The target is an mRNA interferase from the Parcubacteria group: MQQGEIWFADLNPTKGSEQIGKRPVVIISGDTLNNTLPIVIIVPITSKIKSYPTCVLLSASKMNGLKKDFEAVPFQIRAIAKKRLANRIGHITEEELREILKGLFLVLTH

The starting antibody Fv, with each chain numbered sequentially, is: VH: EVKLHQSGAELVNPGASVKISCKAPGYEFYFTLTEWVKQRPGHGLEWIGEIDIEDGDTNYNEKFKDKATFTADTSSNTAYMQLSSLTSDDSAVYYCAKSTFLYWGQGTTVTVSS VL: DIELTQSPSSMYASLGERVTITCKASQDIKGYLNWFQQKPGKSPKTLIYHAKFLDDGVPSRFSGSGSGQDYSLIISSLEFEDMGIYYCLQLYKDPLTFGGGTKLELK

Computed backbone of the complex, before any changes:
Amino acid sequence: MQQGEIWFADLNPTKGSEQIGKRPVVIISGDTLNNTLPIVIIVPITSKIKSYPTCVLLSASKMNGLKKDFEAVPFQIRAIAKKRLANRIGHITEEELREILKGLFLVLTH
Amino acid sequence: EVKLHQSGAELVNPGASVKISCKAPGYEFYFTLTEWVKQRPGHGLEWIGEIDIEDGDTNYNEKFKDKATFTADTSSNTAYMQLSSLTSDDSAVYYCAKSTFLYWGQGTTVTVSS
Amino acid sequence: DIELTQSPSSMYASLGERVTITCKASQDIKGYLNWFQQKPGKSPKTLIYHAKFLDDGVPSRFSGSGSGQDYSLIISSLEFEDMGIYYCLQLYKDPLTFGGGTKLELK
């Protein structure tokens, strides 16, 4: 499990009024944490494109493995147990990662 | 523990058709395309095409568009490939794959005989 | 169509040897290249995706490198279980195409 990988994750149990328990996520935590702890830090992605200022478009590609465009949602950043990760879908680009981290920085500072 | 399960081996006559299935074990595979690959001894691996199980959208290698037809059953998370007008050249092992070839099925052997 | 030329087509190597297998594309494929291992009677198993990333459970003795048209799979110290056929696959443009394979046998 490395920074920039896209995984399908089981986020249950949640207070599941919206059925957001199982969804694709991007690992944003650095590999020091990823290699040493039983957790990772993720940003969920969604196919519901809203284009909010901190969200990042992930265009479908054979690198990220997505069949259609998704949007990363930095303000929904979360730490999860590695056991919640089901299968790997792909990997984002370095540019996409930088944009997600930038969006997260903006969320946390403004 | 991710497994793509394909249907069993087929022995068929020339000119017949065969339908191969590929079942993914969970909802998570709706976010990726299902790929189909042909392998013959001495001819390596050939990409046949891909299908979106969710909406049935297909993309064929031009070489196979008159040979292969993809369909899907969304409710069972199953992709199908039908091969038509079978000849000895269609005798091969056929694989499905998902998540840009990170996951492979076990393969389905098709043997065309007379 | 993008052609992938693998070299060598077959080779013999000793246990503990460093093995390098190459895949040359007919045009720039932007790192959109996977490496697979296939053992007799088995389906292909992914080793490397997007030129350099190890799949889960792949031993650290495997590595991938390259860019543009030129890519390599490296086994730093060959083990008996590494015998089989290795394939590259480009994912940059349709139709997706595989290399011809490299058969790796014990010397």

All structures and binding outcomes here come from computational prediction, not measurement.

## Variant 1: heavy-chain F31I

Heavy-chain Phe31 in CDR-H1 rests against target Phe8, Pro24 and Phe70, and its backbone hydrogen-bonds to that of target Lys67. The substitution F31I is predicted to be harmless but no improvement, so the starting design remains the current lead.

Isoleucine keeps the backbone bond and trades target Phe70 for Ile89. This hydrophobic patch apparently does not require an aromatic partner.

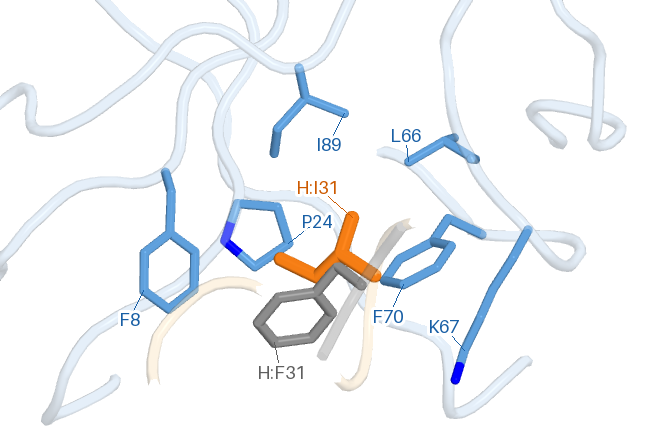
Heavy-chain F31I, with the old side chain gray, the new one orange, and target residues including Phe8, Pro24 and Phe70 blue. These views use one predicted model apiece and draw its polar contacts as dashes; the discussion ignores those that don't recur across predictions.

## Variant 2: heavy-chain D52L and light-chain D56R

Heavy-chain Asp52 in CDR-H2 forms a salt bridge with target Lys67, while light-chain Asp56 in CDR-L2 touches target Trp7. Together, D52L and D56R are predicted to destabilize the complex severely, and neither is kept.

No reliable binding arrangement emerges. Removing a charge partner of target Lys67 is a plausible cause, but this variant cannot separate the two substitutions.

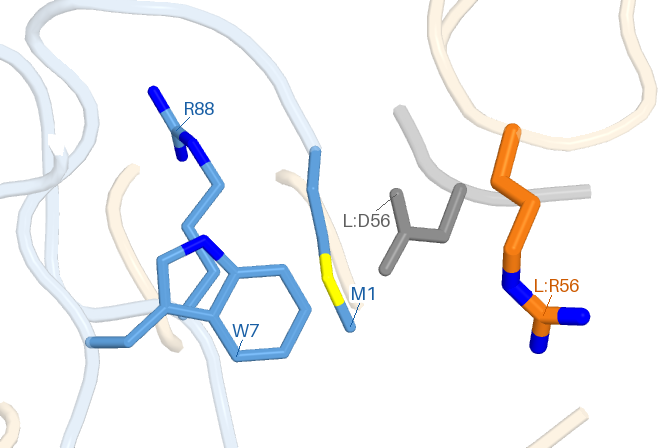
Light-chain D56R with target Met1, Trp7 and Arg88.

## Variant 3: light-chain L91W

Light-chain Leu91 in CDR-L3 lies against target Lys62. With L91W, the antibody is predicted to bind far worse, and leucine stays.

The modelled complex is too uncertain to assign new contacts. The bulky indole may crowd the space around the target lysine.

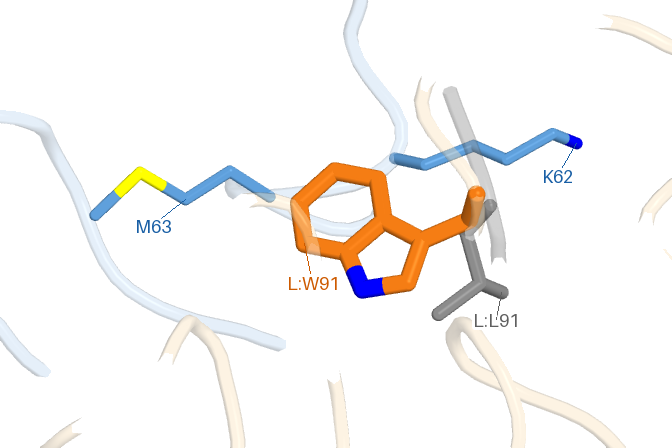
Light-chain L91W beside target Lys62 and Met63.

## Variant 4: heavy-chain L33I

Heavy-chain Leu33 in CDR-H1 contacts target Lys67. Exchanging it for its isomer, L33I, is predicted to be very harmful, so the current lead stands.

The antibody can no longer be placed on the target with confidence. Isoleucine branches closer to the backbone, which could disturb the loop or its fit against the lysine. Equal size does not mean equal shape.

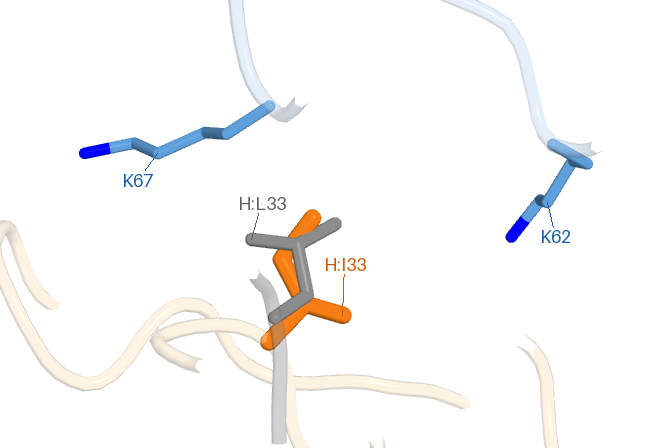
Heavy-chain L33I with target Lys62 and Lys67.

## Variant 5: heavy-chain Y30E

Heavy-chain Tyr30 in CDR-H1 hydrogen-bonds to target Lys67 through its own backbone. Y30E leaves predicted binding about the same and is not adopted.

Glutamate only grazes target Lys67, Lys68 and Phe70, and heavy-chain Glu28 loses contact with target Asn87. The tyrosine ring seems dispensable, and placing an acid near lysines does not guarantee a salt bridge.

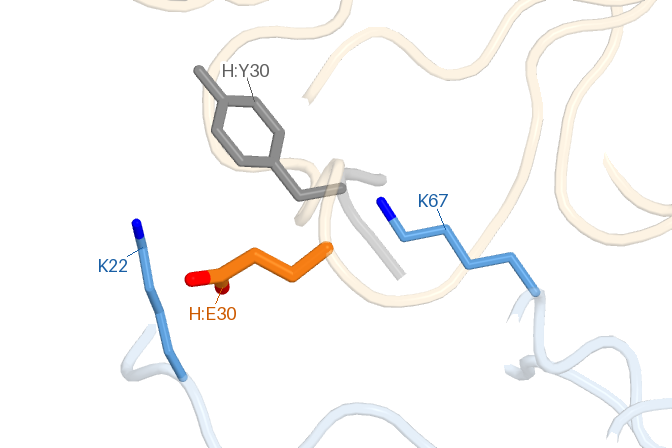
Heavy-chain Y30E with target Lys22 and Lys67.

## Variant 6: heavy-chain F31L

F31L revisits heavy-chain Phe31, whose ring meets target Phe8, Pro24 and Phe70. The substitution is predicted to be neutral, and the current lead keeps phenylalanine.

Leucine reproduces those contacts and the backbone bond to target Lys67. Taken with isoleucine, it suggests that several sizeable hydrophobic side chains can cover this patch.

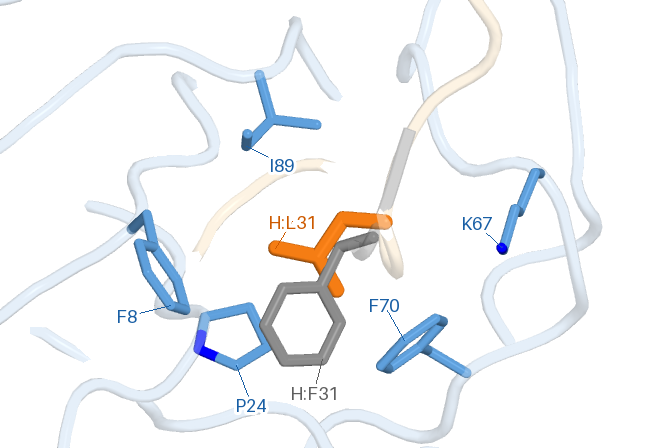
Heavy-chain F31L among target Phe8, Pro24, Phe70 and Ile89.

## Variant 7: heavy-chain D52E

Heavy-chain Asp52 both touches target Lys67 and pairs with its charge. D52E, which lengthens the acid by a methylene group, is predicted to destabilize the complex greatly and is discarded.

There is no dependable structure to inspect. Since the charge is unchanged, the likely requirement is the short reach of aspartate, which would also fit the outcome of the variant containing D52L.

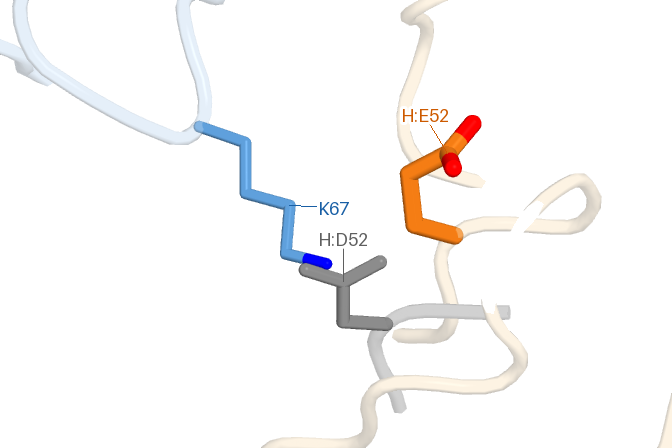
Heavy-chain D52E beside target Lys67.

## Variant 8: light-chain D55S

Light-chain Asp55 in CDR-L2 makes a salt bridge with target Arg88. D55S is predicted to be harmless, without a gain, so aspartate remains.

Serine scarcely reaches the arginine. The bridge may contribute little here, as often happens when charge attraction only just repays the cost of shedding water.

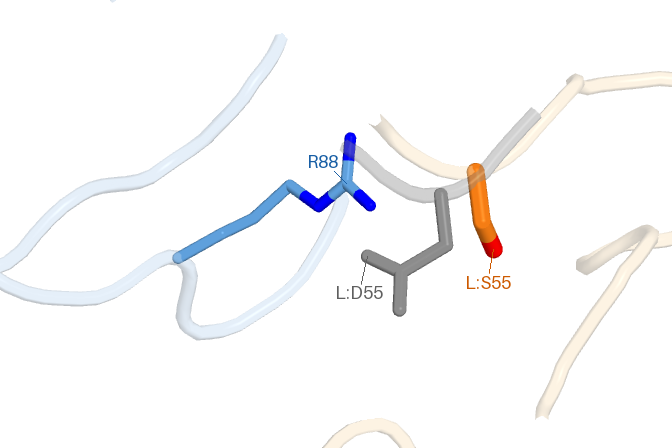
Light-chain D55S beside target Arg88.

## Variant 9: light-chain Y32T and Y49K

Light-chain Tyr32 in CDR-L1 contacts target Lys62 and Met63. Light-chain Tyr49, a framework residue, hydrogen-bonds to target Glu5 and lies against Arg88 and His91. Combining Y32T with Y49K is predicted to stabilize the complex, and this variant becomes the current lead.

The threonine retains only target Met63, while the lysine forms a salt bridge with target Glu5 despite sitting near the positive Arg88. Light-chain His50 gains a hydrogen bond to the target Met63 backbone and contact with His91, and heavy-chain Tyr103 settles against target Arg88. In exchange, heavy-chain Glu35 and Thr100 lose their interactions with target Lys62, and heavy-chain Phe31 loses its backbone bond. The new charge pair may outweigh these losses, but this variant alone cannot assign the credit.

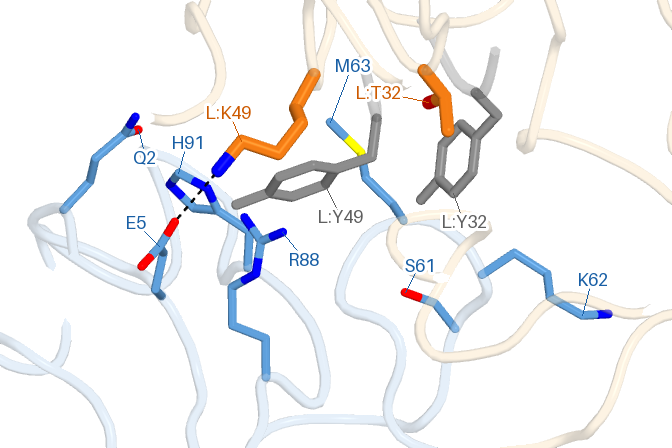
Light-chain Y49K and Y32T with target Glu5, Lys62, Met63, Arg88 and His91.

## Variant 10: light-chain K49Y

Light-chain Lys49 now pairs with target Glu5. K49Y restores tyrosine while leaving light-chain Thr32 in place. This variant is predicted to bind worse, so lysine is retained.

Tyrosine touches target His91 but does not engage Glu5. The backbone bond of heavy-chain Phe31 returns, and light-chain Asp56 trades a hydrogen bond to target Gln2 for a salt bridge with Arg88. The reversal isolates a benefit of the lysine, probably its pairing with target Glu5.

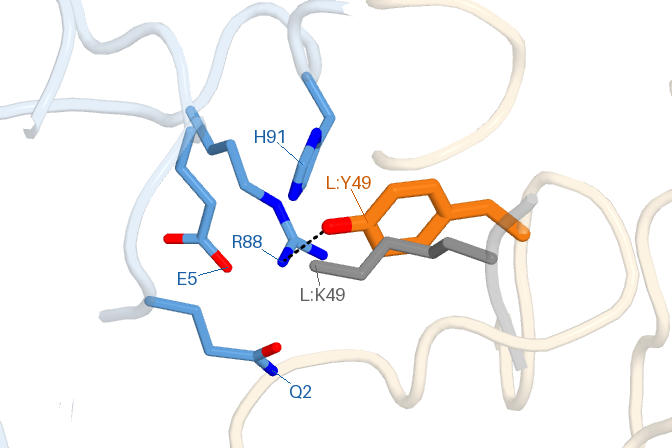
Light-chain K49Y with target Gln2, Glu5, Arg88 and His91.

## Variant 11: heavy-chain L102W

Heavy-chain Leu102 in CDR-H3 leans on target Arg88. Enlarging it with L102W is predicted to be harmful, and the current lead is unchanged.

Tryptophan spreads across target Arg88, Gly90 and His91, but light-chain His50 loses its packing with target Met63, as does light-chain Phe53 with target His91. The larger ring may gain its contacts at its neighbours' expense.

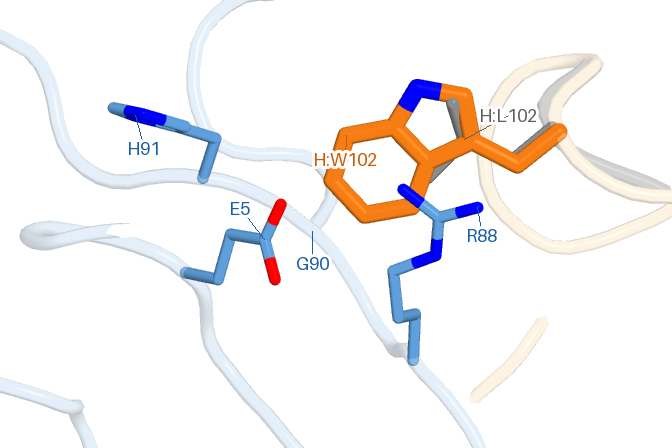
Heavy-chain L102W with target Arg88, Gly90 and His91.

## Variant 12: light-chain K52S and L54Y

In CDR-L2 of the current lead, light-chain Lys52 forms a salt bridge with target Glu94, and the backbone of light-chain Leu54 hydrogen-bonds to target Gln2. K52S with L54Y is predicted to destabilize the complex strongly, and both are dropped.

Serine finds no lasting contact. Tyrosine preserves the backbone bond, but light-chain Asp56 loses its bond to target Gln2. The missing bridge, a loop shifted by the tyrosine, or both could be responsible.

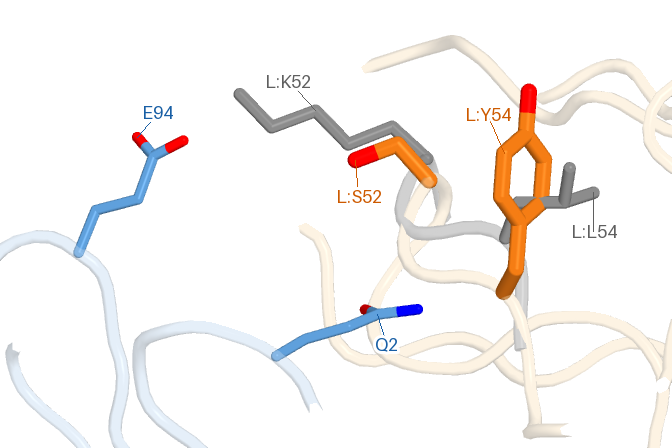
Light-chain L54Y and K52S with target Gln2 and Glu94.

## Variant 13: light-chain K49S and D55I

Light-chain Lys49 pairs with target Glu5 and light-chain Asp55 with target Arg88, although each also lies near a like charge. The variant carrying K49S and D55I is predicted to bind worse and is set aside.

Serine hydrogen-bonds to target Arg88, isoleucine merely brushes target Gln2, and neighbouring CDR-L2 contacts fall away. The salt bridges together seem worth more than relief from repulsion. The earlier tolerance of D55S points tentatively to loss of the lysine.

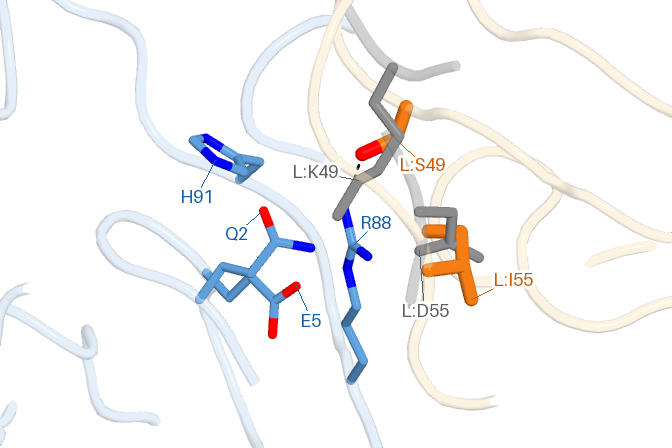
Light-chain K49S and D55I with target Gln2, Glu5, Arg88 and His91.

## Variant 14: heavy-chain F31Y and Y103H

Heavy-chain Phe31 now covers target Phe8, Pro24, Phe70 and Ile89. Heavy-chain Tyr103 in CDR-H3 lies along target Asn87 and Arg88 and hydrogen-bonds to the latter's backbone. F31Y plus Y103H is predicted to destabilize the complex, so neither is carried forward.

The new tyrosine keeps the hydrophobic contacts and regains the backbone bond to target Lys67. Histidine keeps the hydrogen bond but loses the packing, which may explain the result, although a cost from the added hydroxyl at heavy-chain position 31 cannot be excluded.

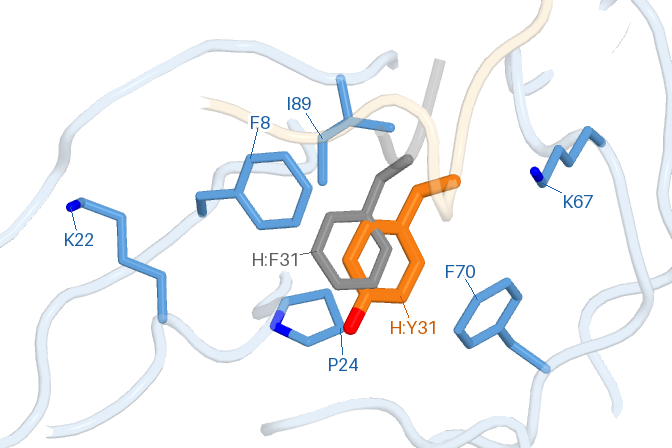
Heavy-chain F31Y among target Phe8, Pro24, Phe70 and Ile89.

## Variant 15: heavy-chain S99Y

Heavy-chain Ser99 in CDR-H3 hydrogen-bonds to the backbone of target Arg88 and touches Ile89. S99Y is predicted to be very harmful, and serine stays.

Tyrosine contacts target Phe8 and Ile89 but forfeits the hydrogen bond, while heavy-chain Phe29 parts from target Asn87. A small polar side chain probably fits against the target backbone in a way that a ring cannot.

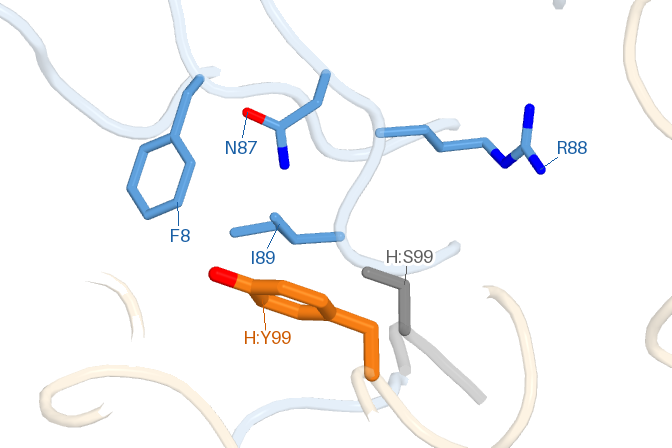
Heavy-chain S99Y with target Phe8, Asn87, Arg88 and Ile89.

## Variant 16: heavy-chain E50D

Heavy-chain Glu50 in CDR-H2 forms a salt bridge with target Lys62. Shortening it with E50D is predicted to be helpful, and the substitution joins the current lead.

Aspartate keeps the bridge. Target Lys62 also regains its bridge to heavy-chain Glu35 and meets light-chain Leu96, while giving up a bridge to light-chain Asp94. The shorter acid may seat the lysine better among the heavy-chain carboxylates.

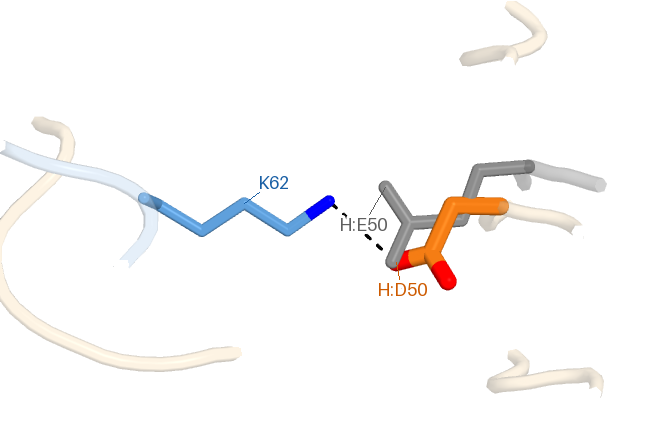
Heavy-chain E50D beside target Lys62.

## Variant 17: light-chain F53R

Light-chain Phe53 in CDR-L2 rests on target His91 and Glu94. With F53R the antibody is predicted to bind better, making this variant the current lead.

Arginine contacts target Gln2 and His91 and hydrogen-bonds to the histidine, as light-chain Lys49 now does too. Light-chain Lys52 loses its bridge to target Glu94, so that pair appears dispensable here. The gain plausibly comes from a long side chain that offers hydrogen bonding as well as packing.

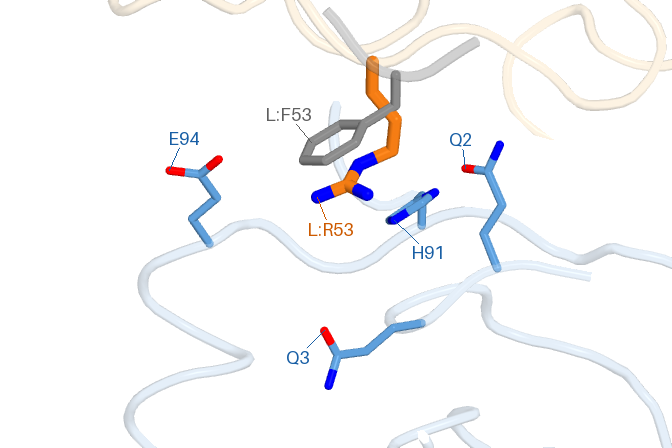
Light-chain F53R with target Gln2, Gln3, His91 and Glu94.

## Variant 18: light-chain K49Y alongside Arg53

Light-chain Lys49 now engages both target Glu5 and His91. In this setting, K49Y is predicted to destabilize the complex and is not kept.

Tyrosine lies against target His91 with no bond to Glu5. New hydrogen bonds appear elsewhere, but light-chain Arg53 loses its packing with target His91, and heavy-chain Tyr103 its packing with target Arg88. Both reversals suggest that a positive charge suits this position.

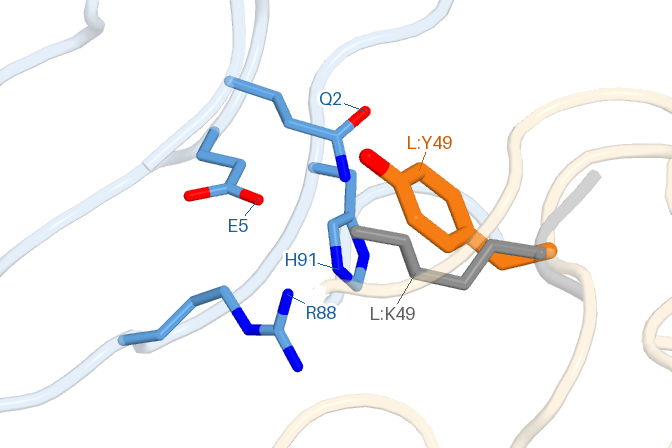
Light-chain K49Y among target Gln2, Glu5, Arg88 and His91.

## What the target wants from a binder

The best design overall carries heavy-chain E50D and light-chain Y32T, Y49K and F53R. It is predicted to bind far better than the starting antibody, with a confidently modelled interface.

Its sequence is: VH: EVKLHQSGAELVNPGASVKISCKAPGYEFYFTLTEWVKQRPGHGLEWIGDIDIEDGDTNYNEKFKDKATFTADTSSNTAYMQLSSLTSDDSAVYYCAKSTFLYWGQGTTVTVSS VL: DIELTQSPSSMYASLGERVTITCKASQDIKGTLNWFQQKPGKSPKTLIKHAKRLDDGVPSRFSGSGSGQDYSLIISSLEFEDMGIYYCLQLYKDPLTFGGGTKLELK

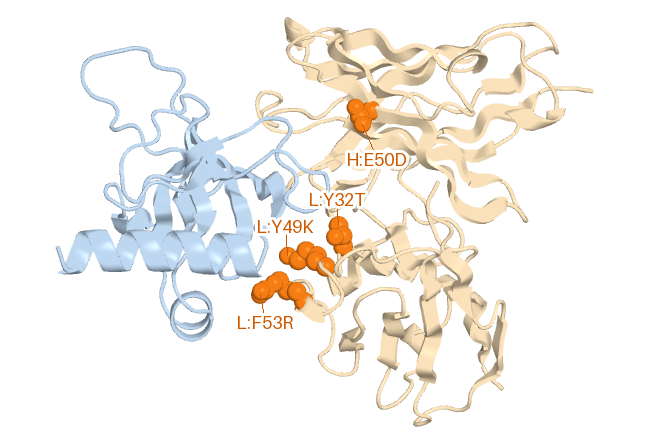
The whole final complex, with the target pale blue, the antibody pale orange and the substituted side chains as orange spheres.

The predictions favor precisely placed acids around the target's lysines: heavy-chain Glu35 and Asp50 for target Lys62, and heavy-chain Asp52 and Glu54 for target Lys67. Aspartate is preferred to glutamate at heavy-chain positions 50 and 52. The flanking heavy-chain Leu33 and light-chain Leu91 are best left alone.

The patch around target Phe8 and Pro24 accepts phenylalanine, leucine or isoleucine at heavy-chain position 31. Along target Arg88 and Ile89, the models favor the small heavy-chain Ser99, the moderately sized Leu102 and, less certainly, Tyr103. Near target Gln2, Glu5 and His91, they favor long, positive hydrogen-bond donors, namely light-chain Lys49 and Arg53. The separate value of light-chain Thr32 is unresolved.

The predictions argue against large aromatics at heavy-chain positions 99 and 102 or light-chain position 91, against isoleucine at heavy-chain position 33, and against leaving target Glu5 without a positive partner.